The target was a STAS domain-containing protein from an unclassified Streptomyces; domains of this family are best known from bacterial regulators such as anti-sigma factor antagonists. The binder was a nanobody, a single antibody domain that reads its target mainly through three loops, CDR1 to CDR3. No binding was measured for anything described here: structures and effects alike are computed predictions.

Target sequence: MLVVDVLGVFDGGAATQLCGLLVRMARTGQRAFVVDFERAAHCDPAGARQFVETMTRTLRGESFLAVVPGTVAGPALALAGADGLSGGSHGRLADAVAACGVLPLDELGEPAS

Starting nanobody: DVQLVESGGGLVQPGGSLRLSCAYSGSISSNYFLDWYRQAPGKERELVAGITKAEKIRADSTNYADSVKGRFTISRDSAKNTVYLQMNSLKPEDTAVYYCNAVVFIGEGAYSYWGQGTQVTVSS

The predicted pose of the binder on its target:
């Protein structure tokens, strides 16, 4: 599972970099991604749309992609359709990580029995 | 344009080491990928190791294919415009042509450049 934080202004250039990173990491066999927008300073609606559209097209059914929209980027991500990504949108990073469907370990590292 | 030239390939015995170099020319901006790929005969080209620099996105600065973790190390010397791949504990399955790749991010664009490749052969 790969967790990526978005910092600063999320515009078309940042979306190009983020999409490039996720596609490149999928080539190494990575199947689960969480993108955390909580620390984004601003989110252009065009950048959000580019991100959602590109990832929907390129990470089809074989990959899990969830987002944590945050307060600043949430409206633009919702309009772009981020809830429709394979992992959906989550208010907290911990919930997005849990939704990845990986073997669950509690916060104390104990395996489920 | 970015031009990339690989060197340091050769024939080595299993368990041996090689250091690949990729000299690049041209301007690499503040946002880029610098990667080593490899391609064995009859196989698809695969990402071996990569360096990521992205100012607006926090992610691990280096990444490795699972098959090389702990054995290979990627590094960059910015003063020399060179990317290195230190390959230790080499195995016959590491035999391939190794390619240097750069992706440079400018505005909303991403531009990919490839070297010509260097052969690495690991044989007993």
């Amino acid at each position: 599972m790969l967790v990526v934080d978005v910092l600063g202004v999320f515009d078309g250039g940042a979306a190009t970099q983020l999409c490039g990173l996720l596609v490149r990491m999928a080539r190494t066999g990575q199947r689960a991604f969480v993108v955390d927008f909580e620390r984004a300073a601003h989110c252009d609606p065009a950048g959000a749309r580019q991100f959602v559209e590109t990832m929907t097209r390129t990470l089809r059914g074989e990959s899990f992609l969830a987002v944590v929209p945050g307060t600043v980027a949430g409206p633009a991500l919702a309009l772009a359709g981020a809830d429709g990504l394979s992992g959906g949108s989550h208010g907290r990073l911990a919930d997005a990580v849990a939704a990845c469907g990986v073997l669950p370990l509690d916060e104390l590292g104990e395996p489920a029995s | 344009d970015v031009q990339l030239v690989e060197s340091g390939g050769g024939l080595v015995q299993p368990g041996g080491s090689l250091r690949l170099s990729c000299a690049y020319s041209g301007s690499i901006s503040s946002n880029y990928f610098l990667d080593w790929y490899r391609q064995a005969p009859g196989k698809e080209r695969e990402l071996v190791a990569g360096i990521t620099k992205a100012e607006k996105i926090r992610a691990d600065s280096t990444n490795y294919a699972d098959s090389v973790k702990g054995r290979f190390t990627i590094s960059r010397d910015s003063a020399k415009n060179t990317v290195y791949l230190q390959m230790n504990s080499l195995k016959p399955e590491d035999t391939a042509v190794y390619y240097c790749n750069a992706v440079v991010f400018i505005g909303e664009g991403a531009y990919s450049y490839w070297g010509q490749g260097t052969q690495v052969t690991v044989s007993s």

Both chains are numbered sequentially from their first residue. The site on the target joined a strand (Leu2 to Val6), nearby loop residues (Leu7, Val9, Phe10, Asp11 and Arg39) and helical residues between Gly12 and Thr28. It offered nonpolar surface at Val4, Leu18 and Leu21, negative charge at Asp5 and Asp11, and positive charge at Arg24.

In the starting model, CDR1 placed Phe33 against Gly20, Leu21 and Arg24, while Asp35 formed a salt bridge with Arg24. In CDR2, Lys56 paired with Asp11 and Arg58 with Asp5. In CDR3, Phe105 lay on Thr16 and Gln17. This nanobody was the first template; each candidate below was compared with the template of its moment and replaced it only if predicted to be better.

## Candidate 1: E108D

Compared with the template, E108D was predicted to be far weaker. Glu108, in CDR3, had packed on target Gly12, and its backbone had hydrogen-bonded to Thr16. Asp108 kept the negative charge on a shorter side chain, but the model found no dependable placement. The lost length may have mattered, though the contacts cannot show it. The template stayed as it was.

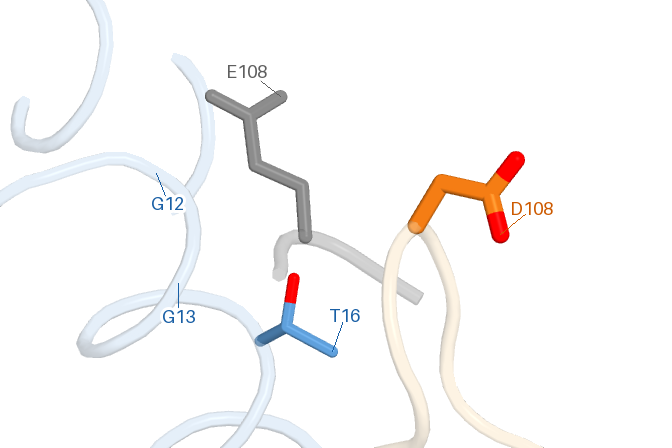
E108D in close-up, with the old side chain gray, the new one orange and target residues Gly12, Gly13 and Thr16 blue; the variant is laid onto the earlier pose. Throughout, dashed lines are the polar contacts of just the one model drawn; some don't hold up in repeat predictions, and the text doesn't count them.

## Candidate 2: R58K

For R58K, the predicted effect was strongly unfavorable for binding. Arg58, in CDR2, had formed a salt bridge and a backbone pairing with target Asp5 and packed on Leu7, despite the like charge of Arg39 nearby. Lys58 was also positive, yet its pose could not be trusted. Charge alone was therefore probably not enough at this position. The template was retained.

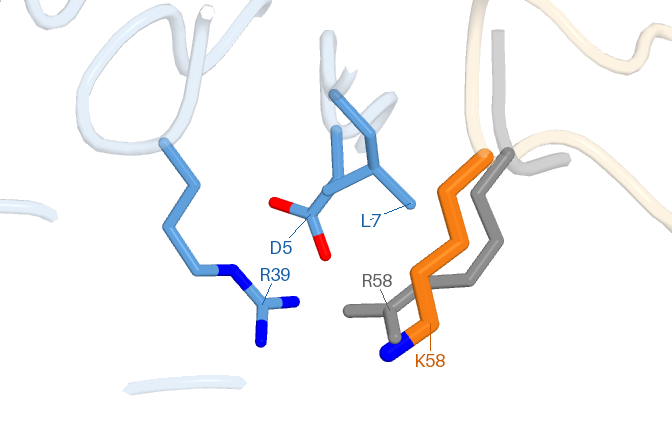
R58K in close-up, with target residues Asp5, Leu7 and Arg39.

## Candidate 3: A110S

The binder with A110S was predicted to bind the target more avidly than the template. Ala110, in CDR3, had made only marginal contact with target Thr16, and Ser110 did the same. The contacts do not explain the gain. A110S was carried forward into the new template.

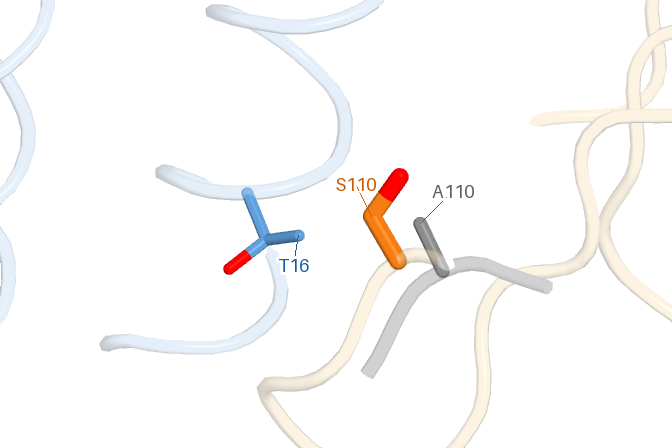
A110S in close-up, with target residue Thr16.

## Candidate 4: G50A

Compared with the template, G50A was predicted to be far weaker. Gly50, in CDR2, had lightly grazed target Arg24. Ala50 added only a methyl group, but the modelled complex lost its reliable arrangement. Even that small increase in size may have been poorly tolerated. The template did not change.

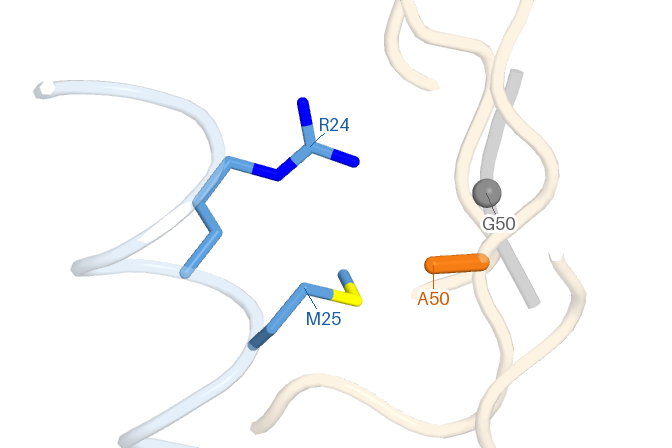
G50A in close-up, with target residues Arg24 and Met25.

## Candidate 5: T52Q, A54L and S112P

For T52Q, A54L and S112P together, the predicted effect was favorable for binding. In CDR2, Thr52 had hydrogen-bonded to target Arg24; Gln52 kept that bond and also packed on Leu21 and Arg24. Ala54 had packed on Gln17, and Leu54 reached Leu21 as well. In CDR3, neither Ser112 nor Pro112 had a steady contact with the target. Elsewhere, the Lys56 side chain gained a hydrogen bond to the backbone of Val9, while Ile57 lost its packing on Gln17. The larger nonpolar side chain of Leu54 probably suited Leu21, but the three mutations were not separated. All three entered the template.

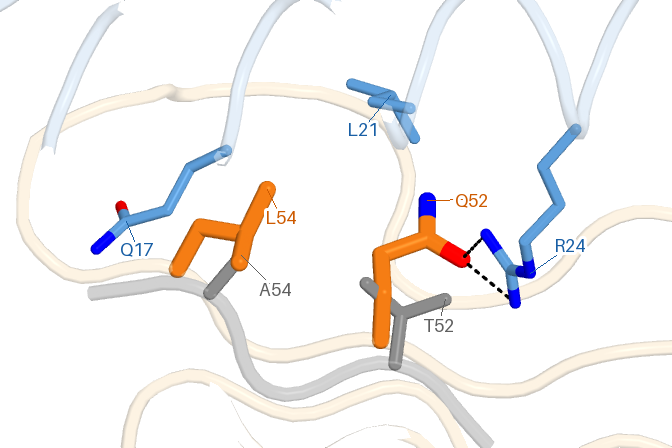
T52Q and A54L in close-up, with target residues Gln17, Leu21 and Arg24.

## Candidate 6: F33M, D35W, G50A and F105K

The binder with F33M, D35W, G50A and F105K was predicted to bind the target far less avidly than the template. Phe33 had packed on target Gly20, Leu21 and Arg24, Asp35 had paired with Arg24, Gly50 had grazed Arg24, and Phe105 had covered Thr16 and Gln17. No replacement contacts could be read, because the model did not converge on a credible pose. Losing the negative charge of Asp35 opposite Arg24 may have contributed, though the blame cannot be divided. The template stood.

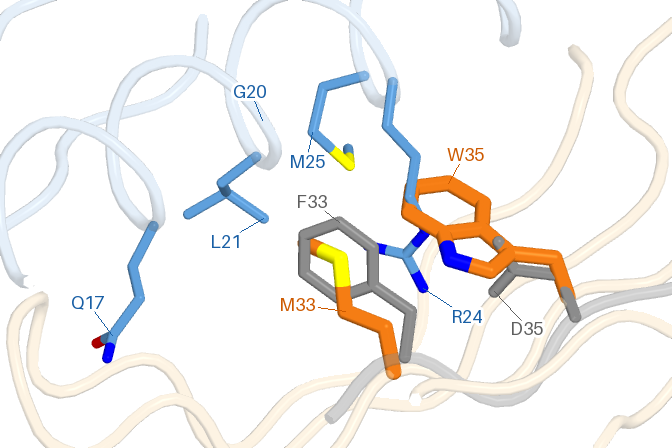
F33M and D35W in close-up, laid onto the earlier pose, with target residues Gln17, Gly20, Leu21, Arg24 and Met25.

## Candidate 7: L34I, I51L and F105A

Compared with the template, the combination of L34I, I51L and F105A was predicted to be far weaker. Leu34, in CDR1, had no steady contact with the target; Ile51, in CDR2, had offered a backbone hydrogen bond to Arg24; and Phe105 had packed on Thr16 and Gln17. The new binding mode was too uncertain to interpret. Ala105 is much smaller than phenylalanine, a plausible but unisolated source of loss. The template was kept.

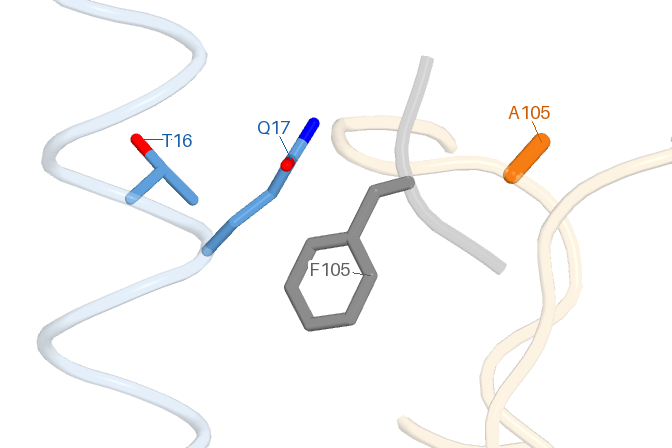
F105A in close-up, laid onto the earlier pose, with target residues Thr16 and Gln17.

## Candidate 8: E108D

For E108D, now made in the newer template, the predicted effect was neutral for binding. Asp108 preserved the packing of Glu108 on target Gly12 and the backbone hydrogen bond to Thr16, and its side chain added a hydrogen bond to the backbone of Gly13. The same mutation had been predicted to be harmful in the starting nanobody, so its effect probably depended on the surrounding sequence. It was not carried forward.

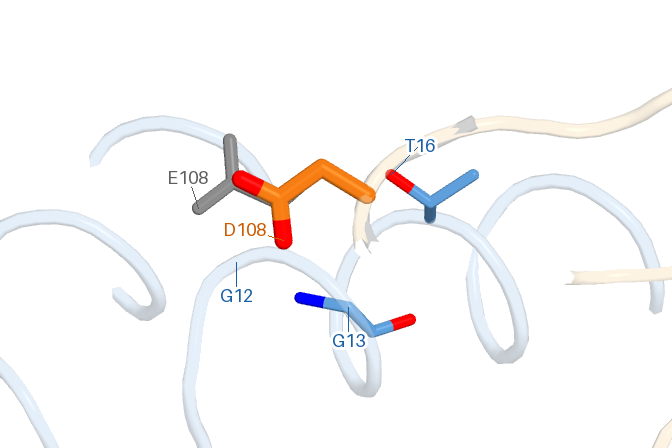
E108D in close-up, with target residues Gly12, Gly13 and Thr16.

## Candidate 9: L34V, D35N, R58Y and E108G

The binder with L34V, D35N, R58Y and E108G was predicted to bind the target far less avidly than the template. Asp35 had paired with target Arg24 and Arg58 with Asp5, while Glu108 had packed on Gly12; Leu34 had no steady contact. The model could not place the new side chains with confidence. Asn35 and Tyr58 are uncharged, so losing both salt bridges may have contributed. The template was unchanged.

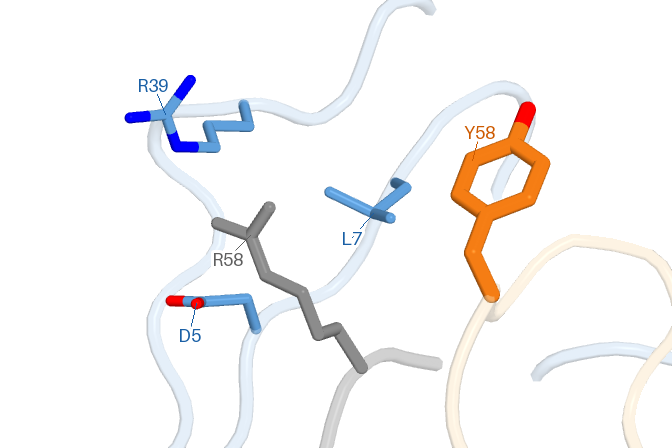
R58Y in close-up, laid onto the earlier pose, with target residues Asp5, Leu7 and Arg39.

## Candidate 10: L34F, L54W and S110P

Compared with the template, L34F, L54W and S110P together were predicted to be far weaker. Leu54 had packed on target Gln17 and Leu21, Ser110 had made a faint contact with Thr16, and Leu34 had none that was steady. The resulting pose was unreliable. Trp54 may have been too bulky, but neither companion mutation can be excluded. The template remained in place.

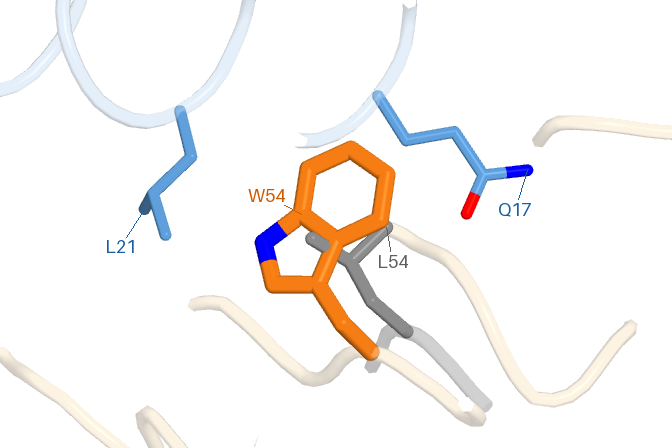
L54W in close-up, with target residues Gln17 and Leu21.

## Candidate 11: K56V

For K56V, the predicted effect was neutral for binding. Lys56 had formed a salt bridge with target Asp11 and a side-chain hydrogen bond to the backbone of Val9. Val56 lost both, but kept the backbone pairing with Leu7 and the packing on Ala14, and added contact with Gly8. Ala59 also gained packing on Val4, while Gln52 lost its packing on Arg24. The nonpolar contacts may have offset the lost charge pairing. The template kept Lys56.

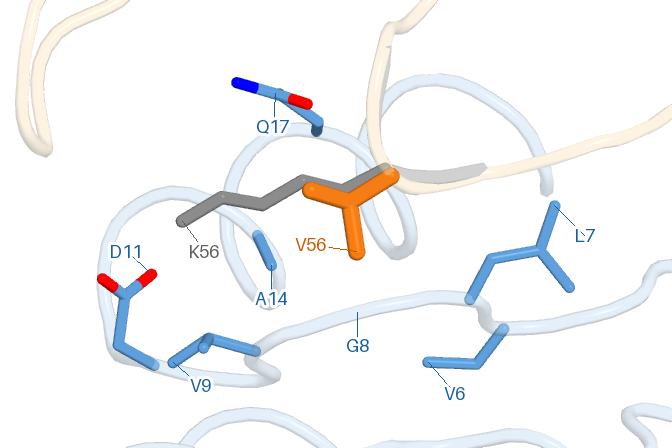
K56V in close-up, with target residues Val6, Leu7, Gly8, Val9, Asp11, Ala14 and Gln17.

## Candidate 12: L34Y, K56V and F105S

The binder with L34Y, K56V and F105S was predicted to bind the target far less avidly than the template. Lys56 had engaged target Leu7, Val9, Asp11 and Ala14, and Phe105 had covered Thr16 and Gln17; Leu34 had no steady contact. The pose was not dependable. K56V alone had been predicted to be neutral, so the loss probably involved L34Y, F105S or the combination. None was carried forward.

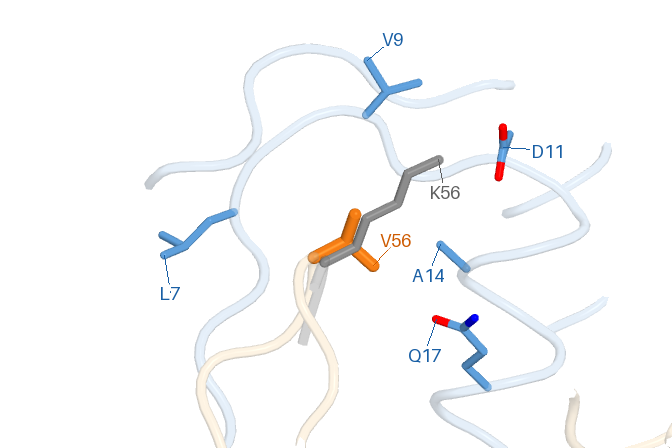
K56V in close-up, with target residues Leu7, Val9, Asp11, Ala14 and Gln17.

## Candidate 13: Q52L

Compared with the template, Q52L was predicted to be equivalent. Gln52 had packed on target Leu21 and Arg24 and hydrogen-bonded to Arg24, whereas Leu52 only skimmed both residues. Asn63, in the framework, gained a hydrogen bond to Arg24, while Lys56 lost its bond to the backbone of Val9. The new bond from Asn63 may have compensated in part. The template kept Gln52.

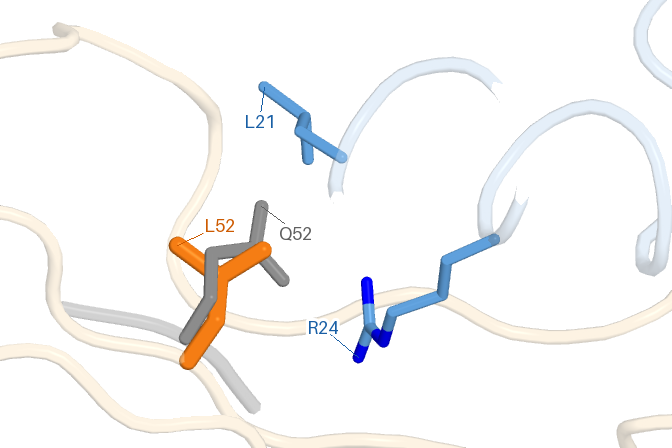
Q52L in close-up, with target residues Leu21 and Arg24.

## Candidate 14: S30R, K53N, K56R and F105Y

For S30R, K53N, K56R and F105Y together, the predicted effect was favorable for binding. Arg56 reproduced every contact of Lys56, including the salt bridge with target Asp11, and Tyr105 still packed on Thr16 and Gln17. Positions 30, in CDR1, and 53, in CDR2, lacked steady contacts before and after. Elsewhere, Ala59 gained packing on Val4, Asn63 a hydrogen bond to Arg24 and Glu108 packing on Gly13, while Gln52 lost its hydrogen bond to Arg24. The contacts do not reveal which mutation helped. All four joined the template.

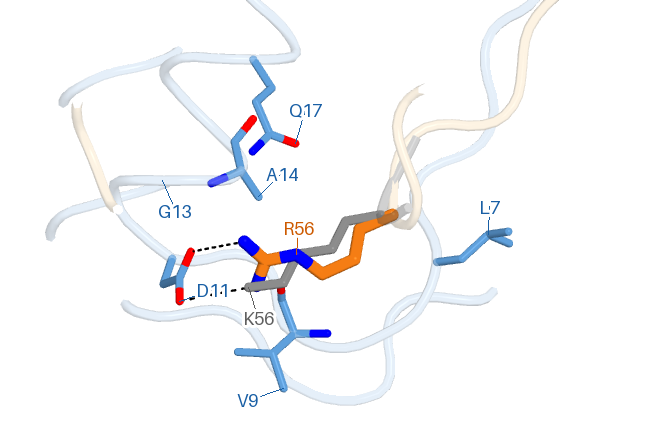
K56R in close-up, with target residues Leu7, Val9, Asp11, Gly13, Ala14 and Gln17.

## Candidate 15: F33Y, I51R, A59D and G107A

The binder with F33Y, I51R, A59D and G107A was predicted to bind the target far less avidly than the template. The nanobody also shifted to a different pose. Phe33 had packed on target Gly20, Leu21 and Arg24; Tyr33 instead met Met1, Val97 and Val102. Ile51 had grazed Arg24, but Arg51 packed on target Leu105. Ala59 lost its packing on Val4 on becoming Asp59, and residue 107 made only faint contacts in either form. Placing positive Arg51 near Arg24 may have disfavored the old pose. The template was retained.

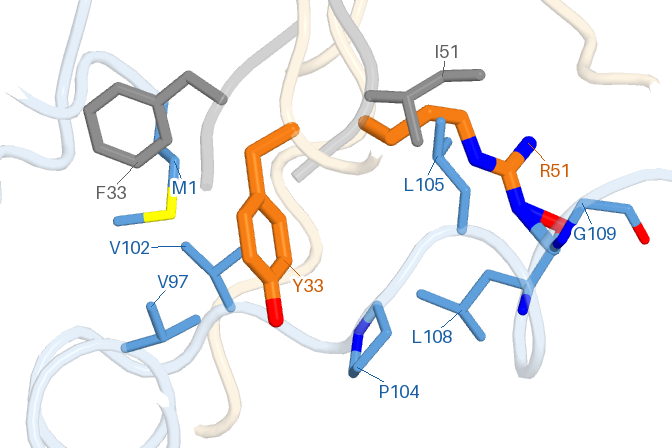
F33Y and I51R in close-up, with the old binder laid onto the new pose and target residues Met1, Val97, Val102, Pro104, Leu105, Leu108 and Gly109.

## Candidate 16: N31P, F33S, R56K and R58L

Compared with the template, N31P, F33S, R56K and R58L together were predicted to be far weaker. Asn31 had packed on target Gln17, Phe33 on Gly20, Leu21 and Arg24; Arg56 had paired with Asp11 and Arg58 with Asp5. No trustworthy pose emerged. Leu58 cannot replace the positive charge facing Asp5, a plausible contributor among several. The template did not change.

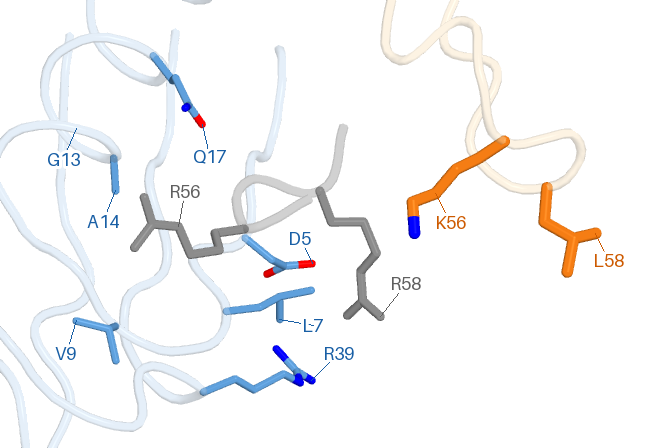
R56K and R58L in close-up, laid onto the earlier pose, with target residues Asp5, Leu7, Val9, Gly13, Ala14, Gln17 and Arg39.

## Candidate 17: N31I, A59V and Y105R

For N31I, A59V and Y105R together, the predicted effect was strongly unfavorable for binding. Ile31 lost the packing of Asn31 on target Gln17, and Arg105 lost that of Tyr105 on Thr16 and Gln17. Val59 kept Val4 and added Leu2 and Leu21. Gln52 regained a hydrogen bond to Arg24 but lost its packing there, Leu47 lost Arg27, and Glu108 lost Gly12. Losing the aromatic contact at position 105 may have outweighed the gains around Val59. The template stood.

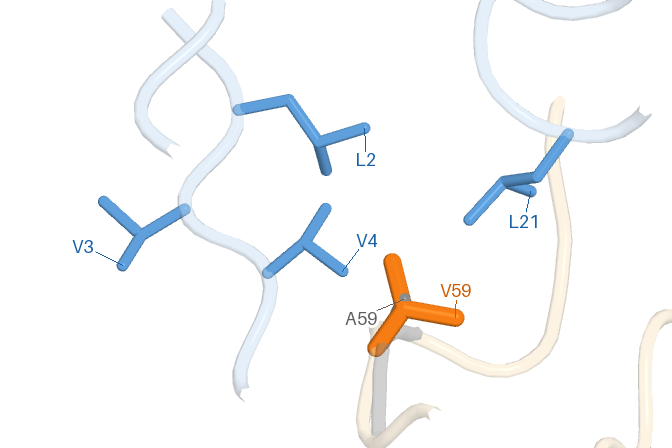
A59V in close-up, with target residues Leu2, Val3, Val4 and Leu21.

## Candidate 18: F33K, G50D and L54Q

The binder with F33K, G50D and L54Q was predicted to bind the target far less avidly than the template. Phe33 had packed on target Gly20, Leu21 and Arg24, Leu54 on Gln17 and Leu21, and Gly50 had grazed Arg24. The modelled pose could not be relied on. Lys33 would bring positive charge toward Arg24, a possible cause that the combination leaves unproven. The template was kept.

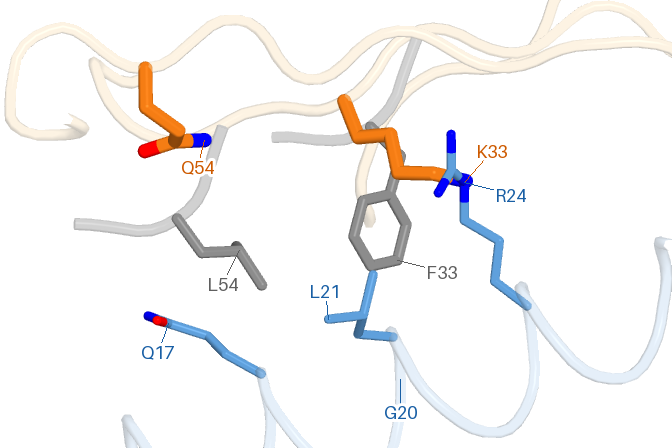
F33K and L54Q in close-up, laid onto the earlier pose, with target residues Gln17, Gly20, Leu21 and Arg24.

## The final design

The last template, which carried S30R, T52Q, K53N, A54L, K56R, F105Y, A110S and S112P, was the best design overall. It was predicted to bind far more strongly than the starting nanobody, in a confidently modelled pose.

Final sequence: DVQLVESGGGLVQPGGSLRLSCAYSGSISRNYFLDWYRQAPGKERELVAGIQNLERIRADSTNYADSVKGRFTISRDSAKNTVYLQMNSLKPEDTAVYYCNAVVYIGEGSYPYWGQGTQVTVSS

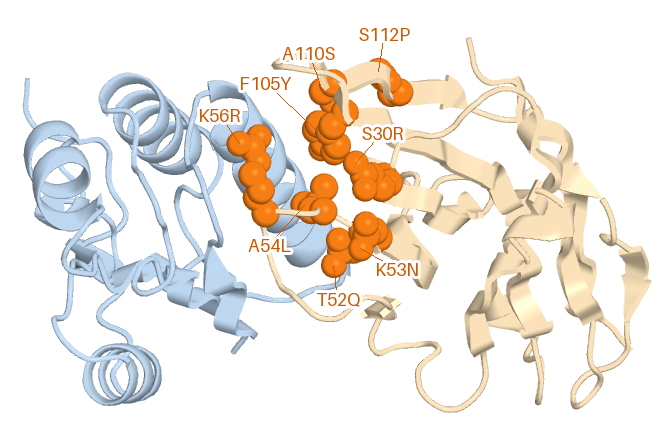
The whole final complex, with the target pale blue, the binder pale orange and the side chains that differ from the start shown as orange spheres.

## What this target wants from a binder

The predictions favor opposite charges at both ends of the site. Binder Asp35 faced target Arg24, and both groups of mutations that removed its charge were predicted to be far weaker. Arg58 faced Asp5, and arginine itself seemed to matter: lysine failed alone, and tyrosine and leucine failed within groups. Position 56 was more forgiving. Lysine and arginine both paired with Asp11, yet valine alone was predicted to be neutral.

Between these charges, the predictions favor nonpolar and aromatic surface. Phe33 covered Gly20, Leu21 and Arg24, and every group that replaced it did badly. Phenylalanine or tyrosine at position 105 suited Thr16 and Gln17, whereas groups bringing alanine, serine, lysine or arginine there fared poorly. Leu54 fitted beside Gln17 and Leu21; tryptophan and glutamine appeared only in poor combinations. At position 52, glutamine and leucine were predicted to be equivalent, so a hydrogen bond from there to Arg24 appears dispensable.

Gly50 is best left alone, since alanine by itself was predicted to be strongly harmful. Glu108 is the safer choice at its position, because aspartate was tolerated in only one of two templates. Changes at Asn31 and Leu34 also coincided with large predicted losses, but always alongside other mutations, so caution there is a precaution rather than a proven rule. Ser110 was predicted to help for reasons the contacts do not show.